Designing a minibinder against an Abi family protein

How does a small helical protein hold on to a surface that is partly greasy and partly acidic? This site on an Abi family protein from Flavobacteriales mixes leucines and aromatic rings with aspartates, glutamates and exposed backbone. A binder has to cover the nonpolar parts without stranding the polar groups beside them.

Target sequence: MADTFTSIENQITKLIDRGMFFDLENDKIKEILLDIGYYRLGFYWYPFEIDENHNFVEGTKISTVIDLYYLDVDLRYLLIKYINRLELNFRTNLIYWVSMHYNNNSIWYTDPAIMSEEYLKDIKSHYNNNFKKKNIQICKHHQKYPEDKYAPCWKTFEYYTFGSIVKVYPLCILITKE

Starting binder, 64 residues: SLHELARRARKLGDAVEEARDNLRRATGGRPDTSPHALSRDRLLPFLRSLAVTLQRAGEAEDRQ

Structure prediction before any mutation:
């Protein structure tokens, strides 16, 4: 149980003893250790350790470790933002351009003239099991329009995974060539 | 901003490169295959590539 707890002051002492240069005021470092955590920050000083005794390479600054941590945090946020924007933009454009091309067919994603046989092989059971029975909004559509076998693409595709949407992409290429 | 993130990635890449160089001078250039050396050897090219990528993304945003 020797590693279950150590004070902020002892954490700082351990880092100094290992050769970390503290180029920030102690109060600031204490604040950061409380906010981030010694263990988590350790992932970011690991590249600056020499050996299994955890001594730091000469010239290793605490500010460098902190900068690496916050770069990682900011990069994760940026990546999530762009991935979400790409997914939404691709989904919206796919639905718009394919629906515009097949403007009299709101269920084109079920049409064997448009979609591959491999995709359509299990579409009825997949739709019934994953959307009609399990998705509240698709279920509400069929309650309002009980004769529809499938919801319009703009409803169903809201609940497709990004991977599923990408599989429709070849149709988008064919349509944009028109 | 993407330009500021690129600058931060370049600065960190410089710091990792300096650490690698300081260690090589201290050991007379001996090969280091430890997990710590491997972590440095992977981190440096990542930061270099990241800085270039972010700089290009920032330039693309500027042209909009």
């Amino acid at each position: 149980m020797a590693d279950t707890f150590t004070s902020i002051e002892n954490q700082i002492t351990k880092l100094i003893d290992r050769g970390m240069f503290f180029d920030l005021e102690n109060d600031k470092i204490k604040e950061i250790l409380l906010d981030i955590g010694y263990y988590r920050l350790g992932f970011y000083w690991y590249p600056f350790e020499i050996d299994e005794n955890h001594n730091f390479v000469e010239g290793t600054k605490i500010s460098t470790v902190i900068d690496l941590y916050y770069l990682d945090v900011d990069l994760r946020y940026l990546l999530i933002k762009y991935i979400n924007r790409l997914e939404l933009n691709f989904r919206t454009n796919l639905i718009y351009w394919v629906s515009m091309h097949y403007n009299n067919n709101s269920i084109w994603y079920t049409d064997p003239a448009i979609m591959s046989e491999e995709y359509l092989k299990d579409i009825k059971s997949h739709y019934n099991n994953n959307f009609k029975k399990k998705n509240i909004q698709i279920c509400k559509h069929h309650q309002k329009y009980p004769e529809d076998k499938y919801a319009p693409c703009w409803k169903t595709f809201e609940y497709y995974t990004f991977g599923s949407i990408v599989k429709v992409y070849p149709l988008c290429i064919l349509i944009t060539k028109e | 901003s993407l330009h500021e993130l690129a600058r931060r990635a370049r600065k960190l890449g410089d710091a990792v490169e300096e650490a690698r160089d300081n260690l090589r001078r201290a050991t007379g250039g001996r090969p280091d295959t430890s997990p710590h050396a491997l972590s440095r050897d992977r981190l440096l090219p990542f930061l270099r590539s990241l800085a270039v990528t972010l700089q290009r993304a920032g330039e693309a945003e500027d042209r909009q």

All structures and effects described here come from computation, not measurement, and real binding may differ.

The binder meets the site with two helices. Its first runs from target L78 past L71 and F48 to I50, forming salt bridges with target D67 and D74. Its second lies against target L75 and the stretch from Y46 to D51. Mutations are always in the binder, and each variant is compared with the parent sequence, the best design up to that point.

1. If the H36Q variant were made, would it lose grip on the target? Prediction: no, its grip tightens. Binder H36, in the second helix, rests against target Y46, E49 and D51 and hydrogen-bonds to the Y46 backbone. Glutamine keeps those neighbors but bonds instead to target E49 and the D51 backbone, while binder R8 gains a bond to the target Y70 backbone. A flexible amide may suit this acidic loop better than a ring. H36Q joins the parent sequence.

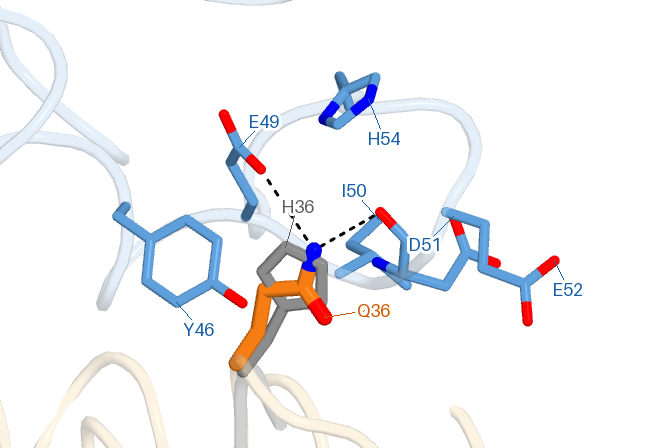
H36Q near target Y46, E49 and D51, with the old side chain in gray, the new one in orange and target residues in blue. The close-ups each come from a single predicted structure, whose polar contacts are dashed; the description keeps to bonds found in a majority of the models.

2. Does R40K impair binding? Prediction: yes, severely. Binder R40, in the second helix, touches target P47 and hydrogen-bonds to the backbone of P47 and E49. With lysine, the binder cannot be placed reliably. Lysine keeps the charge but is shorter and has fewer hydrogen-bond donors, which may matter in this parent sequence.

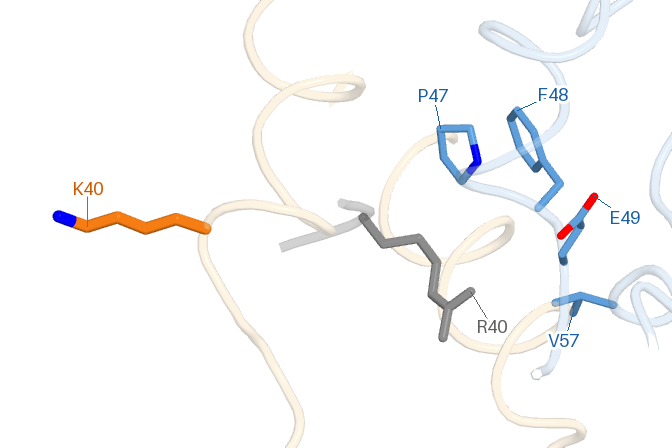
R40K overlaid on the parent's pose, near target P47, F48 and E49.

3. Would we regret ordering L2K with L12R? Prediction: probably, as binding gets much worse. In the first helix, binder L2 covers target L78, and binder L12 sits among target T64, D67, L68 and L71. The variant has no dependable docking position. Both mutations put charge against leucines, a plausible cost, but this pair cannot apportion the blame.

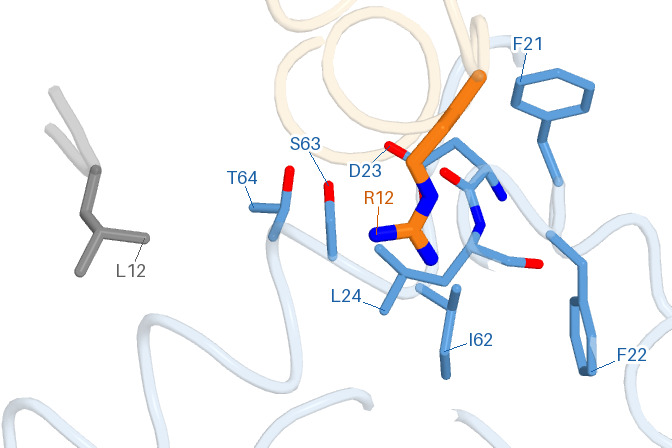
L12R overlaid on the parent's pose, with target F21 to L24 and I62 to T64.

4. Should F46M go into affinity maturation? Prediction: no, it seems to undermine binding. Binder F46, in the second helix, only grazes target L75, and methionine makes no lasting contact with the target. So small a contact explains little; the ring may also support the binder's own fold.

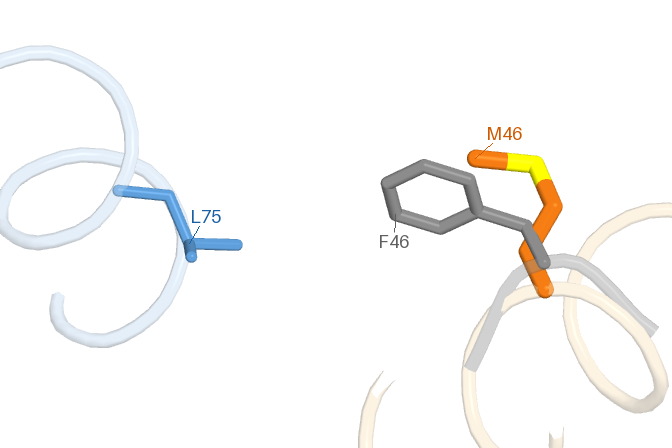
F46M beside target L75.

5. Is L5F a favorable change for binding? Prediction: no, it is strongly unfavorable. Binder L5, in the first helix, lightly brushes target L71, D74 and L78. With phenylalanine, the modelled complex has no settled arrangement. Light contact evidently need not mean spare room, and a rigid ring may fit poorly here.

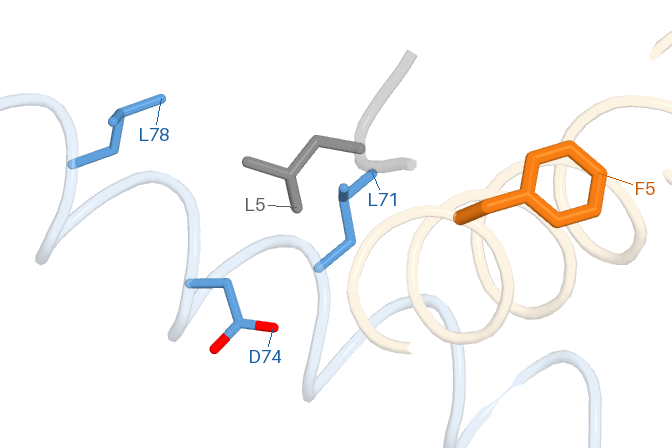
L5F overlaid on the parent's pose, near target L71, D74 and L78.

6. Is L23H worth making? Prediction: probably, with a gain in binding. Binder L23, late in the first helix, leans on target I50. Histidine keeps that contact and reaches target V57, although binder Q36 loses its packing against target D51. A flat, partly polar ring may suit this edge of the site. L23H joins H36Q in the parent sequence.

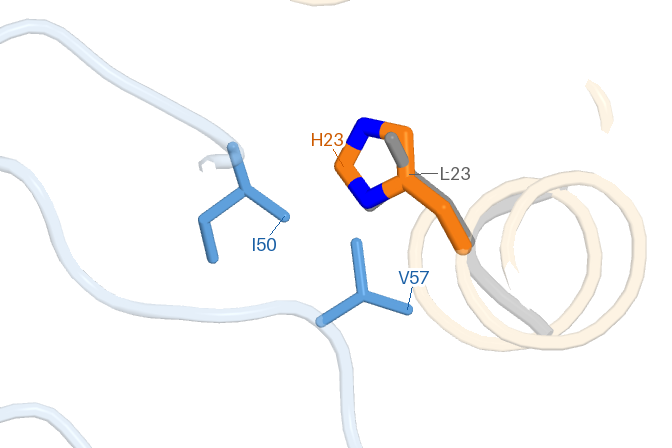
L23H beside target I50 and V57.

7. Would the L12K variant lose grip on the target? Prediction: yes, its grip loosens drastically. Binder L12 lies against target T64, D67, L68 and L71, and with lysine no trustworthy complex emerges. Target D67 might seem to invite a positive charge, but burying one beside two leucines probably costs more than it returns. The variant containing L12R fits this reading.

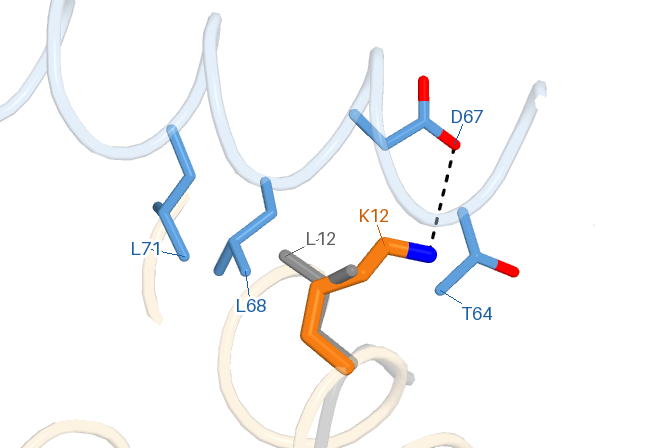
L12K among target T64, D67, L68 and L71.

8. Does R40E impair binding? Prediction: yes, badly. Binder R40 donates hydrogen bonds to the backbone of target P47 and E49, and with glutamate the binder's placement becomes uncertain. A carboxylate cannot donate those bonds, and the acidic target loop probably repels it.

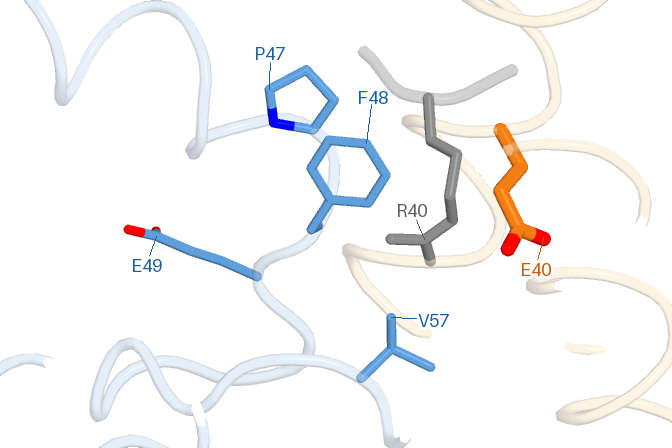
R40E near target P47, F48 and E49.

9. Is R40Y an order we would regret? Prediction: probably, since binding drops steeply. Again the arginine's bonds to the backbone of target P47 and E49 are at stake, and again no reliable docking results. Tyrosine can donate a hydrogen bond, but its stiff, uncharged ring seems a poor substitute for a flexible cation.

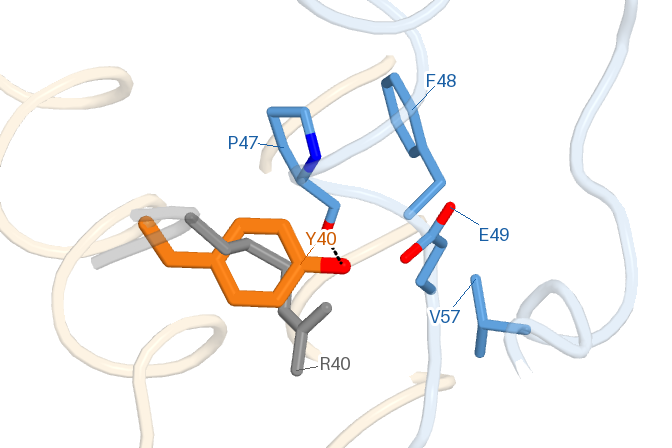
R40Y near target P47, F48 and E49.

10. Should A9L with S39N go into affinity maturation? Prediction: no, the pair seems to undermine binding greatly. In the first helix, leucine turns binder A9's faint touch on target L71 into full contact. In the second, asparagine meets target Y46 just as binder S39 does. Meanwhile binder L12 loses target T64. Added bulk may shift the binder, though neither mutation is tested alone.

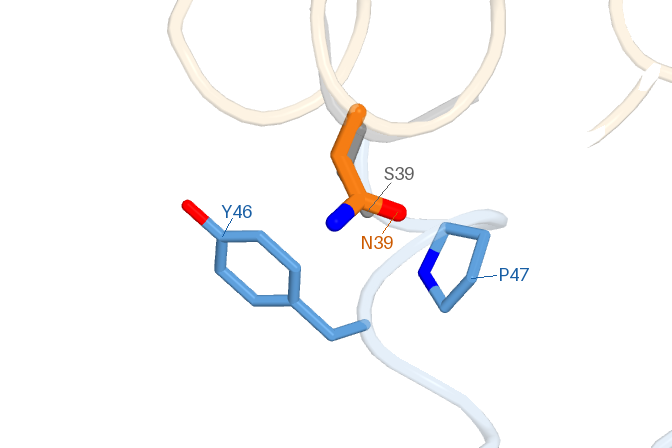
S39N beside target Y46 and P47.

11. Is L54Q favorable for binding? Prediction: no, it is highly unfavorable. Binder position 54, in the second helix, only skims target L78 with either side chain. Yet binder L2 loses its contact with that same target leucine. Perhaps L54 holds this end of the binder together in a way that a polar amide cannot.

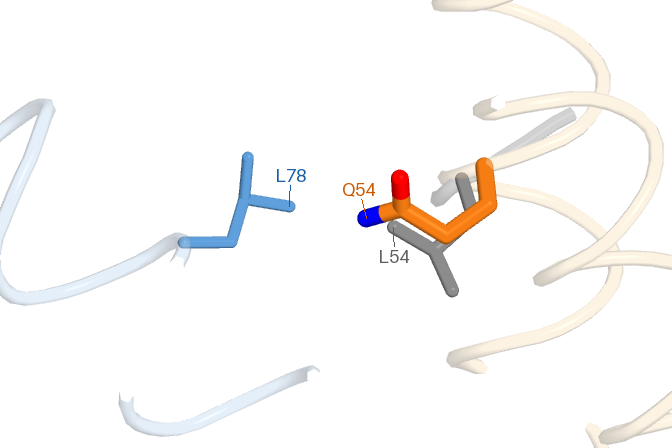
L54Q near target L78.

12. Is L5H with A19M worth making? Prediction: probably not, as binding falls. Histidine at binder position 5 presses on target D74 but no longer brushes L71 and L78. Methionine at position 19, also in the first helix, keeps alanine's contacts with target F48 and V57 and adds G59 and T60. Binder S39 and L43 gain target P47 and F48 respectively, but hydrogen bonds disappear between binder N22 and the target E58 backbone, and between binder Q36 and target E49. Those losses may outweigh the extra packing; neither mutation is isolated.

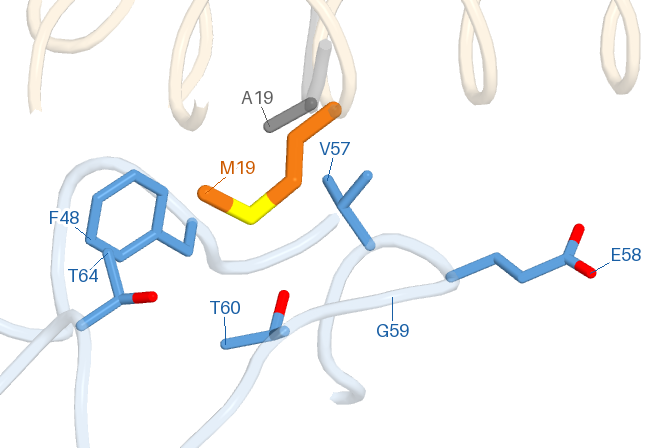
A19M near target F48, V57, G59 and T60.

13. Would a variant with F46L and L50V lose grip? Prediction: no, its grip stays about the same. In the second helix, leucine at position 46 gives up phenylalanine's slight touch on target L75. Valine at position 50 still contacts that residue, and binder L54 now joins it. The nonpolar cover seems simply to be redistributed, and the parent sequence stays as it is.

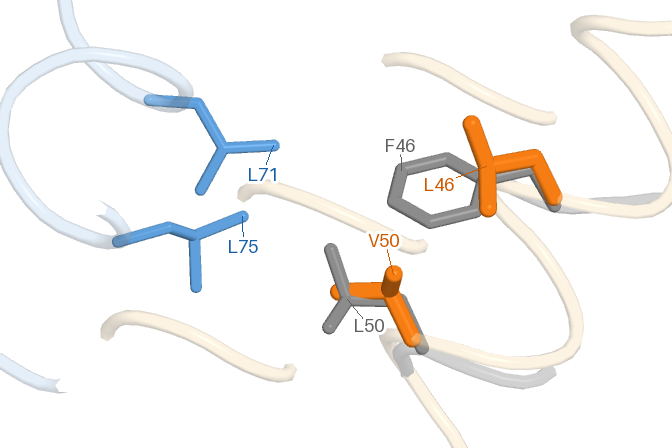
L50V and F46L near target L71 and L75.

14. Does L47M impair binding? Prediction: yes, binding is weakened. Binder L47, in the second helix, just reaches target L71, whereas methionine settles against target L68. The contacts do not explain the decline, though branched leucine may fit better between the binder's helices.

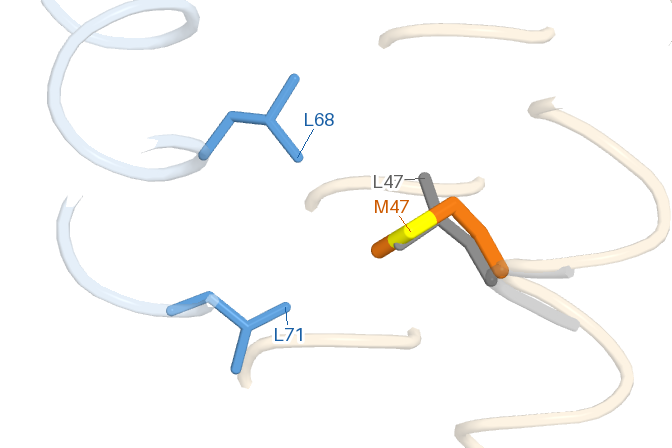
L47M near target L68 and L71.

15. Would we regret ordering L47Y? Prediction: probably, because binding gets far worse. Tyrosine contacts both target L68 and L71, more than leucine manages. However, binder L12 loses target T64, binder V16 loses target F48, and binder Q36 loses its bond to the target D51 backbone. The large ring appears to act as a wedge, gaining contact locally at its neighbors' expense.

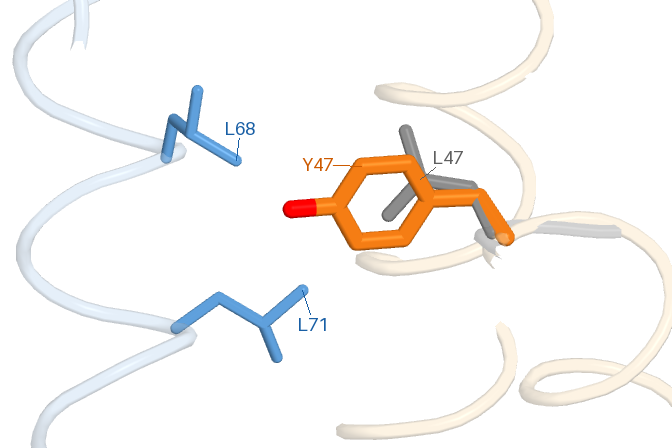
L47Y against target L68 and L71.

16. Should R40K with P45A go into affinity maturation? Prediction: yes, the pair seems to boost binding. Lysine keeps arginine's contact with target P47 and its bonds to the P47 and E49 backbone, and adds target F48. Binder position 45 makes no lasting target contact as proline or alanine. Binder Q36 trades target Y46 for I50 and D51, while binder A19 and H23 lose target V57. Why does lysine fare so differently than in variant 2? Removing a proline may relax the second helix, but L23H is also present now and P45A is never tested alone. Both mutations join the parent sequence.

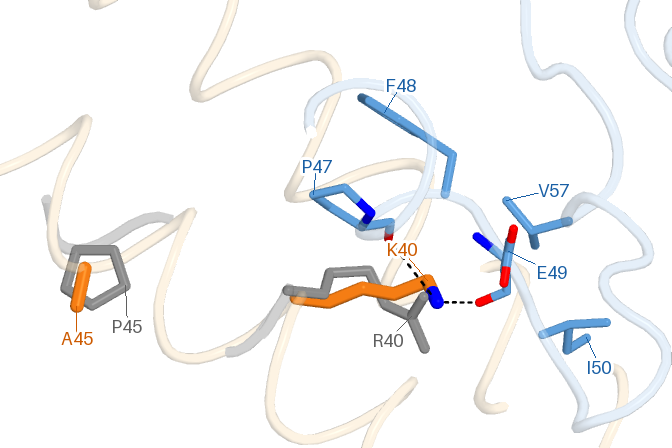
R40K and P45A, with target P47, F48, E49 and I50.

17. Is L43F favorable for binding? Prediction: no, it is deeply unfavorable. Binder L43, in the second helix, nestles against target P47 and L68. With phenylalanine, the binder finds no convincing position. The space probably fits a leucine too closely to admit a ring.

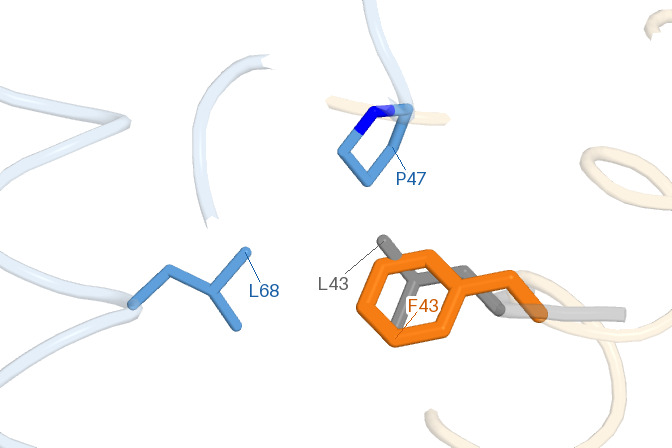
L43F near target P47 and L68.

The best design overall is variant 16, carrying L23H, H36Q, R40K and P45A. Its modelled interface is confident, and it is predicted to bind far better than the starting binder.

Final sequence: SLHELARRARKLGDAVEEARDNHRRATGGRPDTSPQALSKDRLLAFLRSLAVTLQRAGEAEDRQ

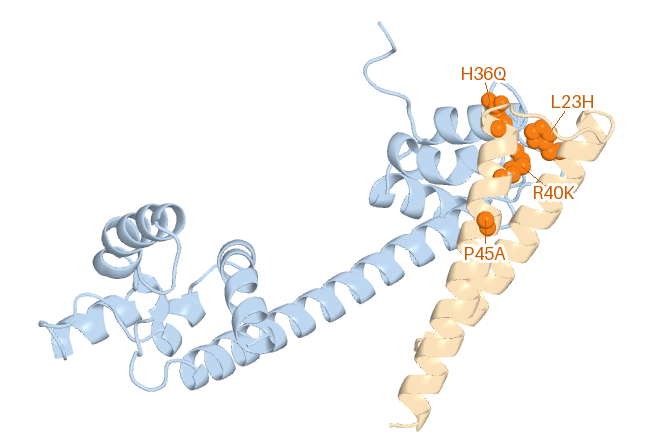
The final complex, with the target in pale blue, the binder in pale orange and the mutated side chains as orange spheres.

So what does this target want? Along its nonpolar stretch, the predictions favor moderately sized aliphatic side chains: binder L12 against target L68 and L71, L43 against P47 and L68, V16 and A19 against F48, L2 against L78, and L50 against L75. Valine is tolerated at position 50 alongside F46L. Leucines are also favored at binder positions 5, 47 and 54, despite their light contact.

Around that stretch, they favor polar groups. Binder R8 pairs with target D74, N22 bonds to the target E58 backbone, H23 covers target I50, and Q36 lies along the acidic target loop. Binder position 40 calls for a flexible, positive donor to the backbone of target P47 and E49: arginine, or lysine in the company of P45A and L23H.

The predictions argue against positive charge at binder position 12, glutamate or tyrosine at 40, glutamine at 54, methionine at 46 or 47, and aromatic rings at 5, 43 or 47. On this surface, extra contact at one position is a poor bargain when it disturbs the fit elsewhere.